# Side-chain substitutions in a minibinder for a CENP-V/GFA protein

The target is a CENP-V/GFA domain-containing protein from Rhodobacterales.

Target sequence: MPKGSCLCGQITYTVTGPLRPVIACHCQQCRKSSGHHVAATSAARGDVEITGEVTWYASSPTARRGFCGTCGSQIFWDGPGVNLSISAGSFDGDAGLRLAGHIFCADKGDYYEISDDLPCADAEDPMLTTQVP

Starting binder: NIVNNFSPEEKATGLAFLEILIANAASDYAIKFFEELYEKLENGTLTREDAKYMLKHVRQFKKWAKENGAGKGGEEMKKILDELEEILERVV

Predicted starting complex, target first:
């Protein structure tokens, strides 16, 4: 069962169900919240067991970002769908996750290039971020 | 260019997949996007570009499932993806 945590360890989680491929989001919110871009997977909310106190920022009318109020680790994105997005970097080791594509590439910073051959959508690409059970 | 040479069973397979995508969509935009594809397939107005988009991602879903194990849908999802890939390859 994949497990993860924030930097200080007060937030931990265990995922008991399927994880989708990792998608990197280059949008402005992801840039502001992380300092770069956010690479995330997702699972059904009922498959994510969370321990500790998550601090939530309502980042839009329909979404909130979960982070550790002690160490600042950005871990979750909780949108209108049935799945919870989880930052790939917050897992406590190898979870068998692979980067499979990029979204909001039109908003990426000018300080780096995307050099892989993976799909790169200018804005949202629903099929890249939708969990297939 | 409209692709509308699907049998009733082939259409049902595609609609079932799109229903699953709608149920699992990550955003309101994604829901509307998949609903539009659903309507196009149902009403016989799916384009070749739509079919190419769907085929690319069906192949990605199959590759991902093979690399990371089957999801909760298991064998039934595999059947849908296998059938849909064959259907879409015929029309693109």
């Amino acid at each position: 069962m994949p497990k993860g945590s924030c930097l200080c360890g007060q937030i931990t989680y265990t995922v008991t169900g399927p994880l989708r491929p990792v998608i990197a989001c280059h949008c402005q919110q992801c840039r502001k919240s992380s300092g770069h871009h956010v690479a995330a997977t997702s699972a059904a909310r009922g498959d994510v067991e969370i321990t500790g106190e998550v601090t939530w920022y309502a980042s839009s009318p329909t979404a909130r970002r979960g982070f550790c109020g002690t160490c600042g680790s950005q871990i979750f994105w909780d949108g209108p769908g049935v799945n919870l997005s989880i930052s790939a970097g917050s897992f406590d080791g190898d979870a068998g996750l692979r980067l499979a594509g990029h979204i909001f590439c039109a908003d990426k910073g000018d300080y780096y290039e995307i050099s892989d051959d993976l799909p790169c959508a200018d804005a949202e690409d629903p099929m890249l971020t939708t969990q297939v059970p | 260019n409209i692709v509308n040479n699907f049998s009733p069973e082939e259409k049902a397979t595609g609609l079932a997949f799109l229903e699953i995508l709608i149920a699992n969509a990550a955003s309101d935009y994604a829901i509307k996007f998949f609903e539009e594809l659903y309507e196009k397939l149902e009403n016989g107005t799916l384009t070749r570009e739509d079919a190419k988009y769907m085929l690319k991602h069906v192949r990605q879903f199959k590759k991902w499932a093979k690399e990371n194990g089957a999801g909760k849908g298991g064998e039934e999802m595999k059947k849908i993806l296998d059938e849909l890939e064959e259907i879409l390859e015929r029309v693109v």

All structures here are computer models, and every effect on binding is predicted from them, not measured.

## Design 1: A30V

Q: The starting binder is our incumbent, the design to beat. Its A30, in helix 2, rests on target P126. Would dropping A30V mean missing a better binder?

A: No, drop it; predicted binding declines sharply. No reliable pose emerges, but valine's extra methyl groups may not fit against the proline ring.

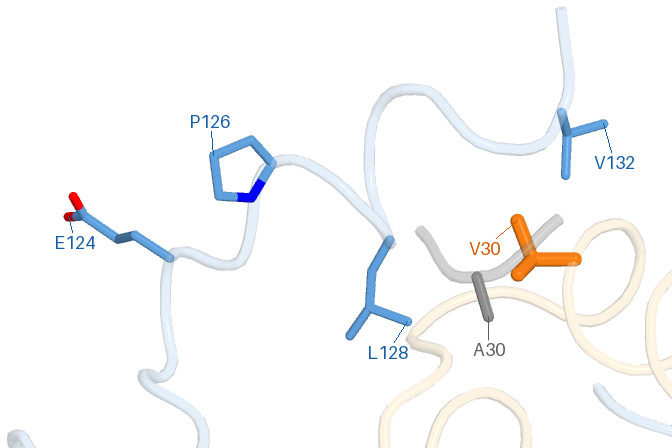
A30V near target E124 and P126, with the old side chain gray, the new one orange and target residues blue. Throughout, dashed lines are the polar contacts of just the one model drawn; a bond that most other predictions lack is treated as absent in the text.

## Design 2: A25L

Q: Binder A25, in the loop between helices 1 and 2, grazes target G81, V82 and T130. Is the A25L variant a stronger binder?

A: No, it is predicted to be much weaker. The binder cannot be placed with confidence, perhaps because leucine needs more room than this spot offers.

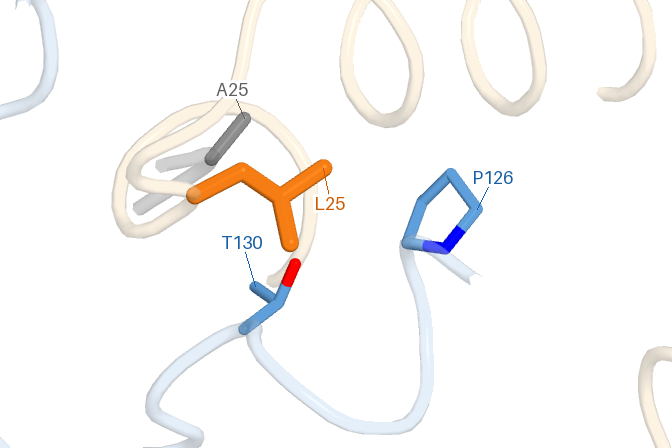
A25L laid onto the earlier pose, beside target P126 and T130.

## Design 3: H57Q

Q: H57, in binder helix 3, lies against target M127 and L128. Can you tell me whether H57Q binds more tightly or more loosely than the incumbent?

A: Far more loosely, by prediction, and its pose is uncertain. A flexible, polar amide is plausibly a poor partner for those two hydrophobic side chains.

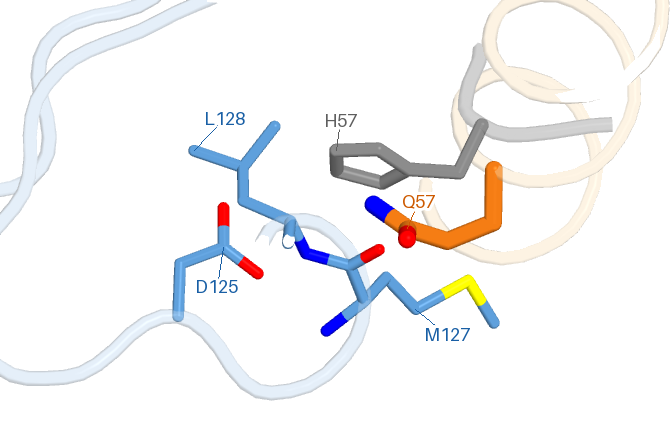
H57Q superimposed on the earlier pose, with target D125, M127 and L128.

## Design 4: S27I

Q: The binder's loop residue S27 hydrogen-bonds to target E124. Would S27I bind more weakly than the incumbent, or more strongly?

A: Much more weakly, the prediction says. There is no dependable structure to inspect, but isoleucine has no hydroxyl to offer the carboxylate, which may explain the loss.

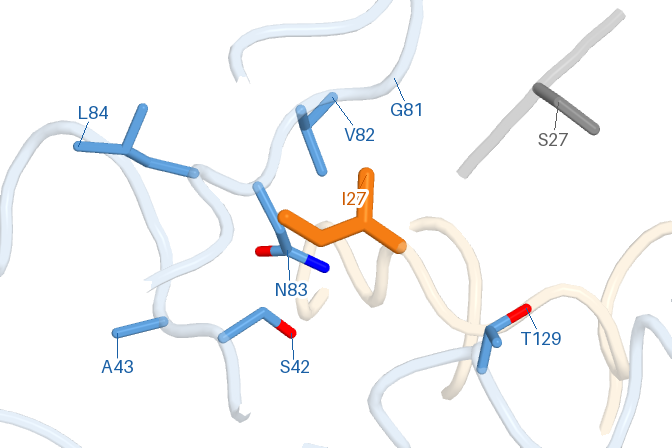
S27I laid onto the earlier pose, among target S42, G81, V82 and N83.

## Design 5: A26L

Q: In the same binder loop, A26 brushes target W77, P80, G81 and T129. Is A26L expected to increase affinity?

A: No; a large decrease is expected, and the complex has no convincing arrangement. Alanine's light contacts may reflect a narrow space that leucine would overfill.

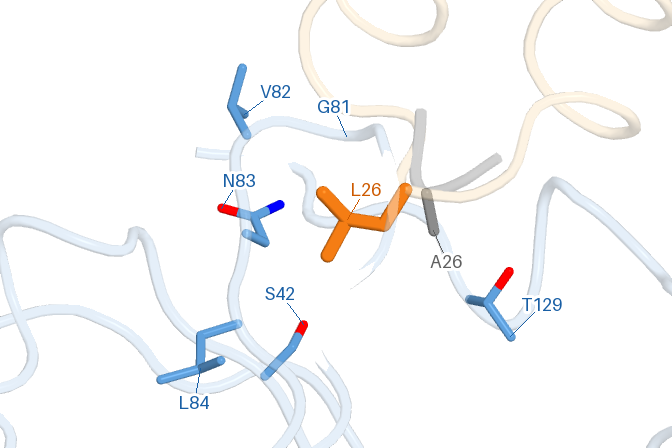
A26L overlaid on the earlier pose, near target G81, V82, N83 and T129.

## Design 6: Y29R

Q: Y29, in binder helix 2, leans on target E124 and P126. If we leave Y29R off the panel, do we miss a better binder?

A: No, leave it off; computed binding falls steeply, with no trustworthy pose. Arginine could in principle pair with the glutamate, but an aromatic ring against proline is probably worth more.

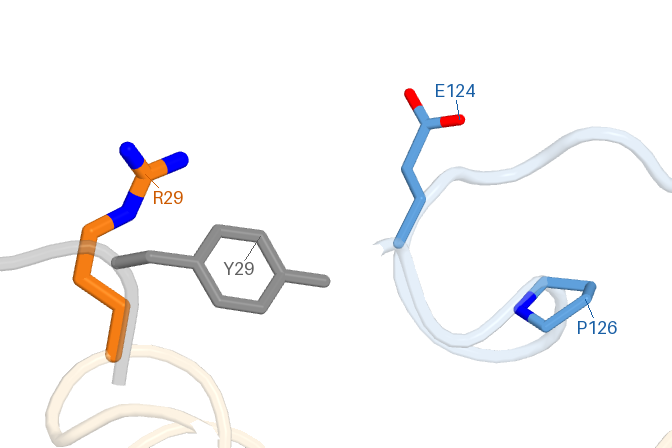
Y29R beside target E124 and P126.

## Design 7: A25I

Q: Return to the binder loop, where A25 skims target G81, V82 and T130. Does A25I make a stronger binder?

A: No, a far weaker one in the prediction, with its placement unresolved. Isoleucine branches differently from leucine yet fares similarly, suggesting that their shared bulk is the trouble.

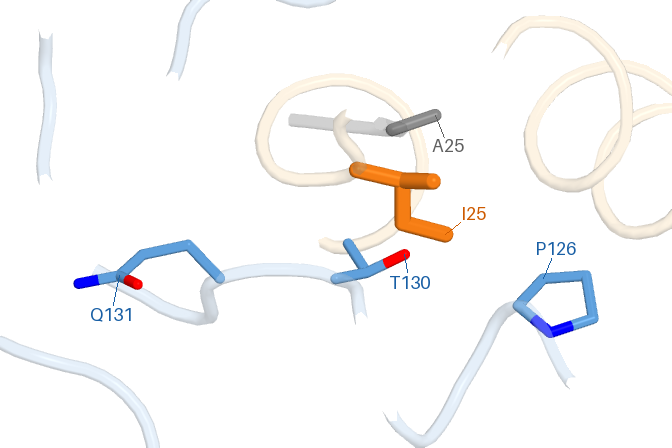
A25I laid onto the earlier pose, with target P126, T130 and Q131.

## Design 8: F61Q

Q: F61, in binder helix 3, sits against target V132. Would you say F61Q binds more tightly or more loosely than the incumbent?

A: Far more tightly, as modelled, and it becomes the incumbent. Q61 keeps the contact with target V132 and hydrogen-bonds to the backbone of T130 and V132. The likely lesson is that a hydrophobic target residue can also present main-chain polar groups, which an amide can satisfy and a phenyl ring cannot.

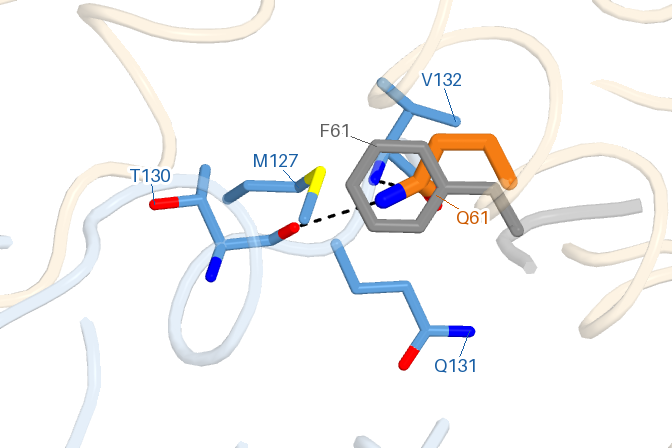
F61Q with target T130, Q131 and V132.

## Design 9: A25Y

Q: With F61Q in place, binder loop residue A25 just reaches target G81 and T130. Would A25Y weaken binding or strengthen it?

A: It is predicted to weaken it greatly. No clear binding mode appears, and tyrosine's large ring presumably meets the same shortage of space as leucine and isoleucine.

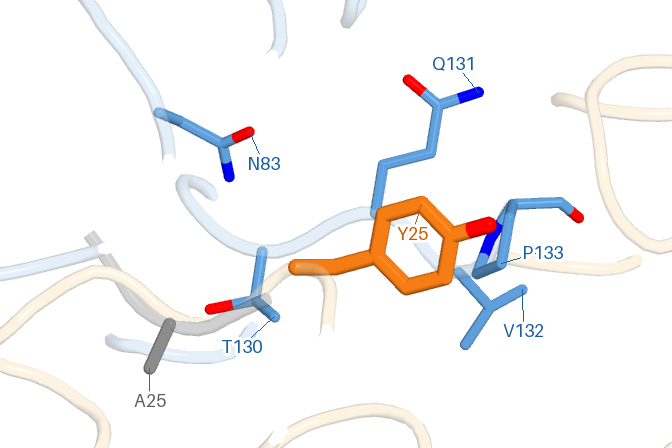
A25Y superimposed on the earlier pose, near target N83, T130 and V132.

## Design 10: W64V

Q: In the incumbent, W64 of helix 3 spans target P21, A100 and L128. Should we expect W64V to raise affinity?

A: No; a decrease is expected. Valine retains only target P21, and seems too small to bridge the separate stretches of chain that the broad indole covers.

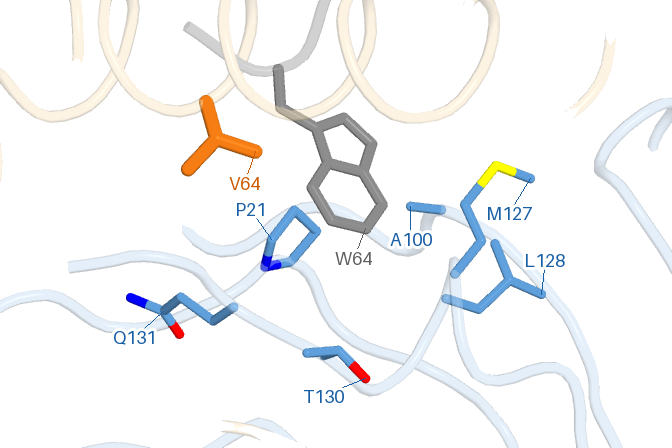
W64V among target P21, A100 and L128.

## Design 11: S27W

Q: Binder loop residue S27 still hydrogen-bonds to target E124. Would discarding S27W cost us a better binder?

A: No, discard it; predicted binding is much poorer. Tryptophan gives up that bond and lies against target S42, W77 and N83. Elsewhere, binder L21 shifts from target T130 to V132, binder N24 trades its backbone bond to target N83 for contact with P133, and binder A26 gains a main-chain bond with target V82. These new contacts apparently cannot repay the lost ones.

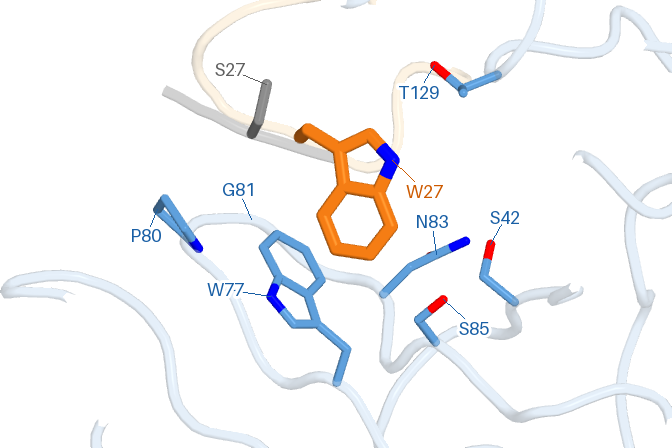
S27W with target S42, W77 and N83.

## Design 12: W64I

Q: Consider again W64 in binder helix 3, covering target P21, A100 and L128. Can anyone say whether W64I binds more tightly or more loosely?

A: More loosely, according to the prediction. Like valine, isoleucine reaches only target P21, so hydrophobicity without tryptophan's reach appears insufficient.

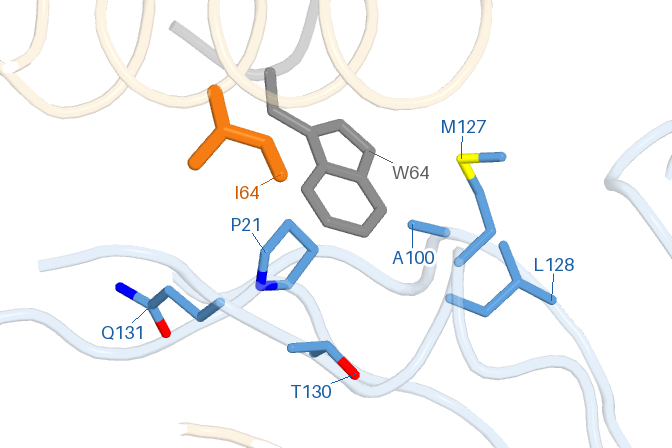
W64I beside target P21, A100 and L128.

## Design 13: D28L

Q: D28, in binder helix 2, touches target T62. Would D28L be a weaker binder than the incumbent, or a stronger one?

A: Probably neither; the predictions are roughly equal, so D28 stays. Leucine contacts target P80 instead, and binder Q60 picks up target M127. The gains and losses may simply cancel.

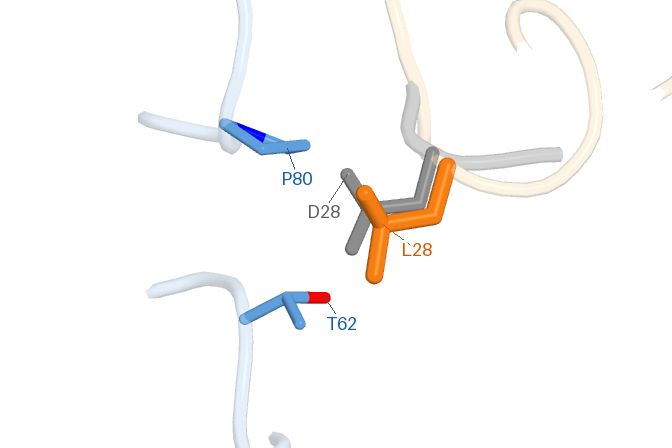
D28L with target T62 and P80.

## Design 14: A25T

Q: Binder A25 still makes only glancing contact from its loop with target G81 and T130. Is A25T expected to increase affinity?

A: No; a decrease is expected, though milder than with the larger replacements. Threonine both presses against target T130 and hydrogen-bonds to it, so the contacts do not explain the decline. Even modest bulk may strain this loop.

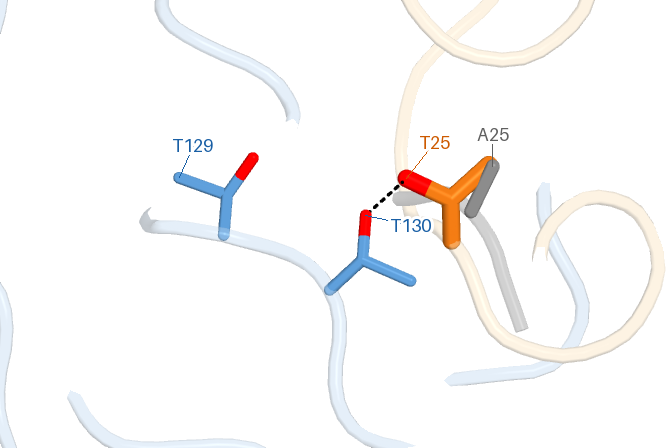
A25T next to target T129 and T130.

## Design 15: Q61L

Q: Q61, in binder helix 3, touches target V132 and bonds to the backbone of T130 and V132. Would dropping Q61L mean missing a better binder?

A: No, drop it; modelled binding declines sharply. Leucine still meets target V132 but cannot make those hydrogen bonds. Binder I20 also loses target P133, and binder L21 loses target T130. With both leucine and phenylalanine far behind glutamine, the amide looks decisive.

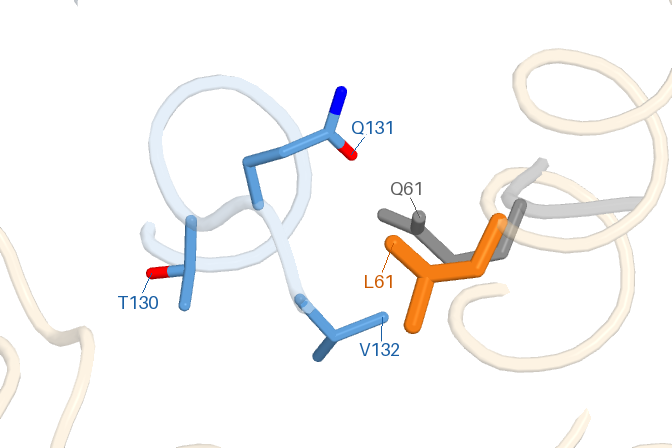
Q61L alongside target T130, Q131 and V132.

## Design 16: M77V

Q: M77, in binder helix 4, rests against target V132 and P133. If we set M77V aside, are we passing up a better binder?

A: No, it is predicted to bind about the same, and the incumbent stands. Valine only grazes those two residues, and binder L21 loses target T130, which suggests that these contacts contribute little.

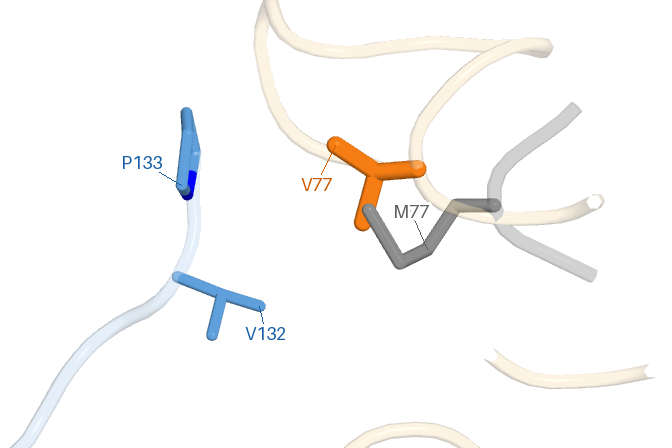
M77V near target V132 and P133.

## Design 17: L21F

Q: L21, in helix 1 of the incumbent, contacts target T130. Is the L21F variant a stronger binder?

A: No, it is computed to be weaker. Phenylalanine meets target M127 and V132 instead, while binder N24 loses its backbone hydrogen bond to target N83. The larger ring may nudge the end of helix 1 out of position.

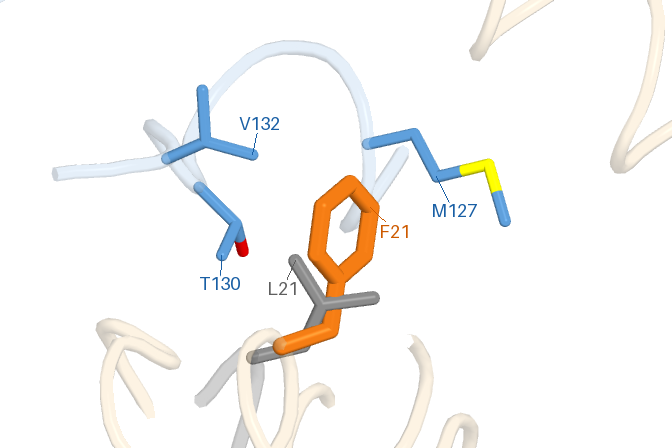
L21F with target M127, T130 and V132.

## Design 18: A23P

Q: A23, near the end of binder helix 1, lightly touches target V82. Would you tell me whether A23P binds more tightly or more loosely than the incumbent?

A: More tightly, by prediction, making A23P/F61Q the incumbent. P23 forms a main-chain hydrogen bond with target V82, and binder Q60 gains contact with target M127. Proline has no backbone NH, so its carbonyl must be the acceptor; its rigid ring may hold the chain in a suitable shape.

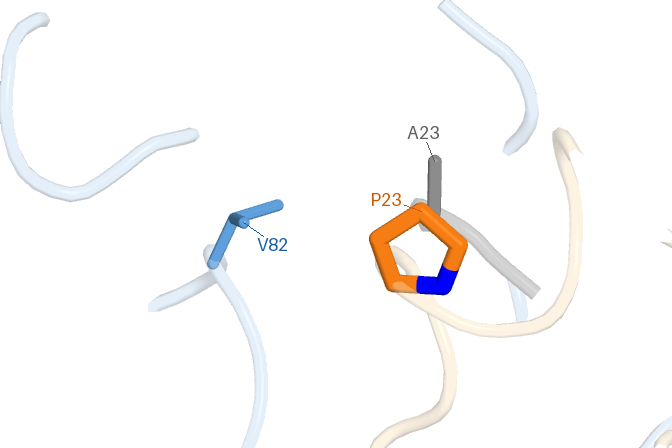
A23P beside target V82.

## Design 19: H57L

Q: H57, in binder helix 3, now lies against target M127. Would H57L bind more weakly than the incumbent, or more strongly?

A: More strongly in the prediction, and the substitution is kept. Leucine also contacts target M127, while binder W64 exchanges target A100 for Q131. Given glutamine's poor showing here, a nonpolar partner probably suits the methionine best.

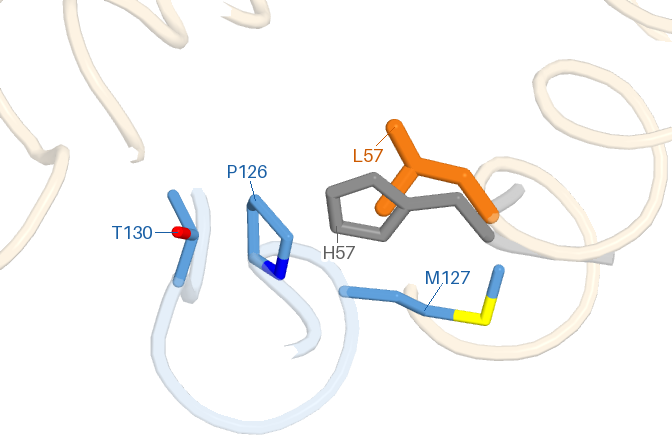
H57L with target P126, M127 and T130.

## What this target wants from a binder

The best design overall is A23P/H57L/F61Q, predicted to bind far better than the start, with a confidently modelled interface.

Final sequence: NIVNNFSPEEKATGLAFLEILIPNAASDYAIKFFEELYEKLENGTLTREDAKYMLKLVRQQKKWAKENGAGKGGEEMKKILDELEEILERVV

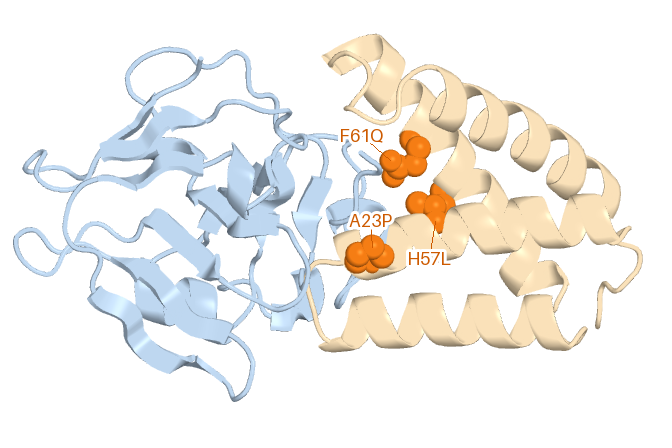
The whole final complex, with the target pale blue, the binder pale orange and the A23P/H57L/F61Q side chains as orange spheres.

The predictions favor a binder that grips the target from E124 to P133. On binder helix 3, that means glutamine at 61 for the backbone of target T130 and V132, nonpolar leucine at 57 for target M127, and a broad tryptophan at 64 reaching from target P21 to L128. On helix 2, they favor aromatic Y29 and small A30 against target P126. In and just before the binder's first loop, they favor proline at 23 beside target V82, alanines at 25 and 26, and serine at 27 bonding to target E124.

They argue against added bulk at binder positions 21, 25, 26, 27 and 30, arginine at 29, glutamine at 57, hydrophobic residues at 61 and short branched ones at 64. Binder positions 28 and 77 look more tolerant, on the evidence of one substitution each.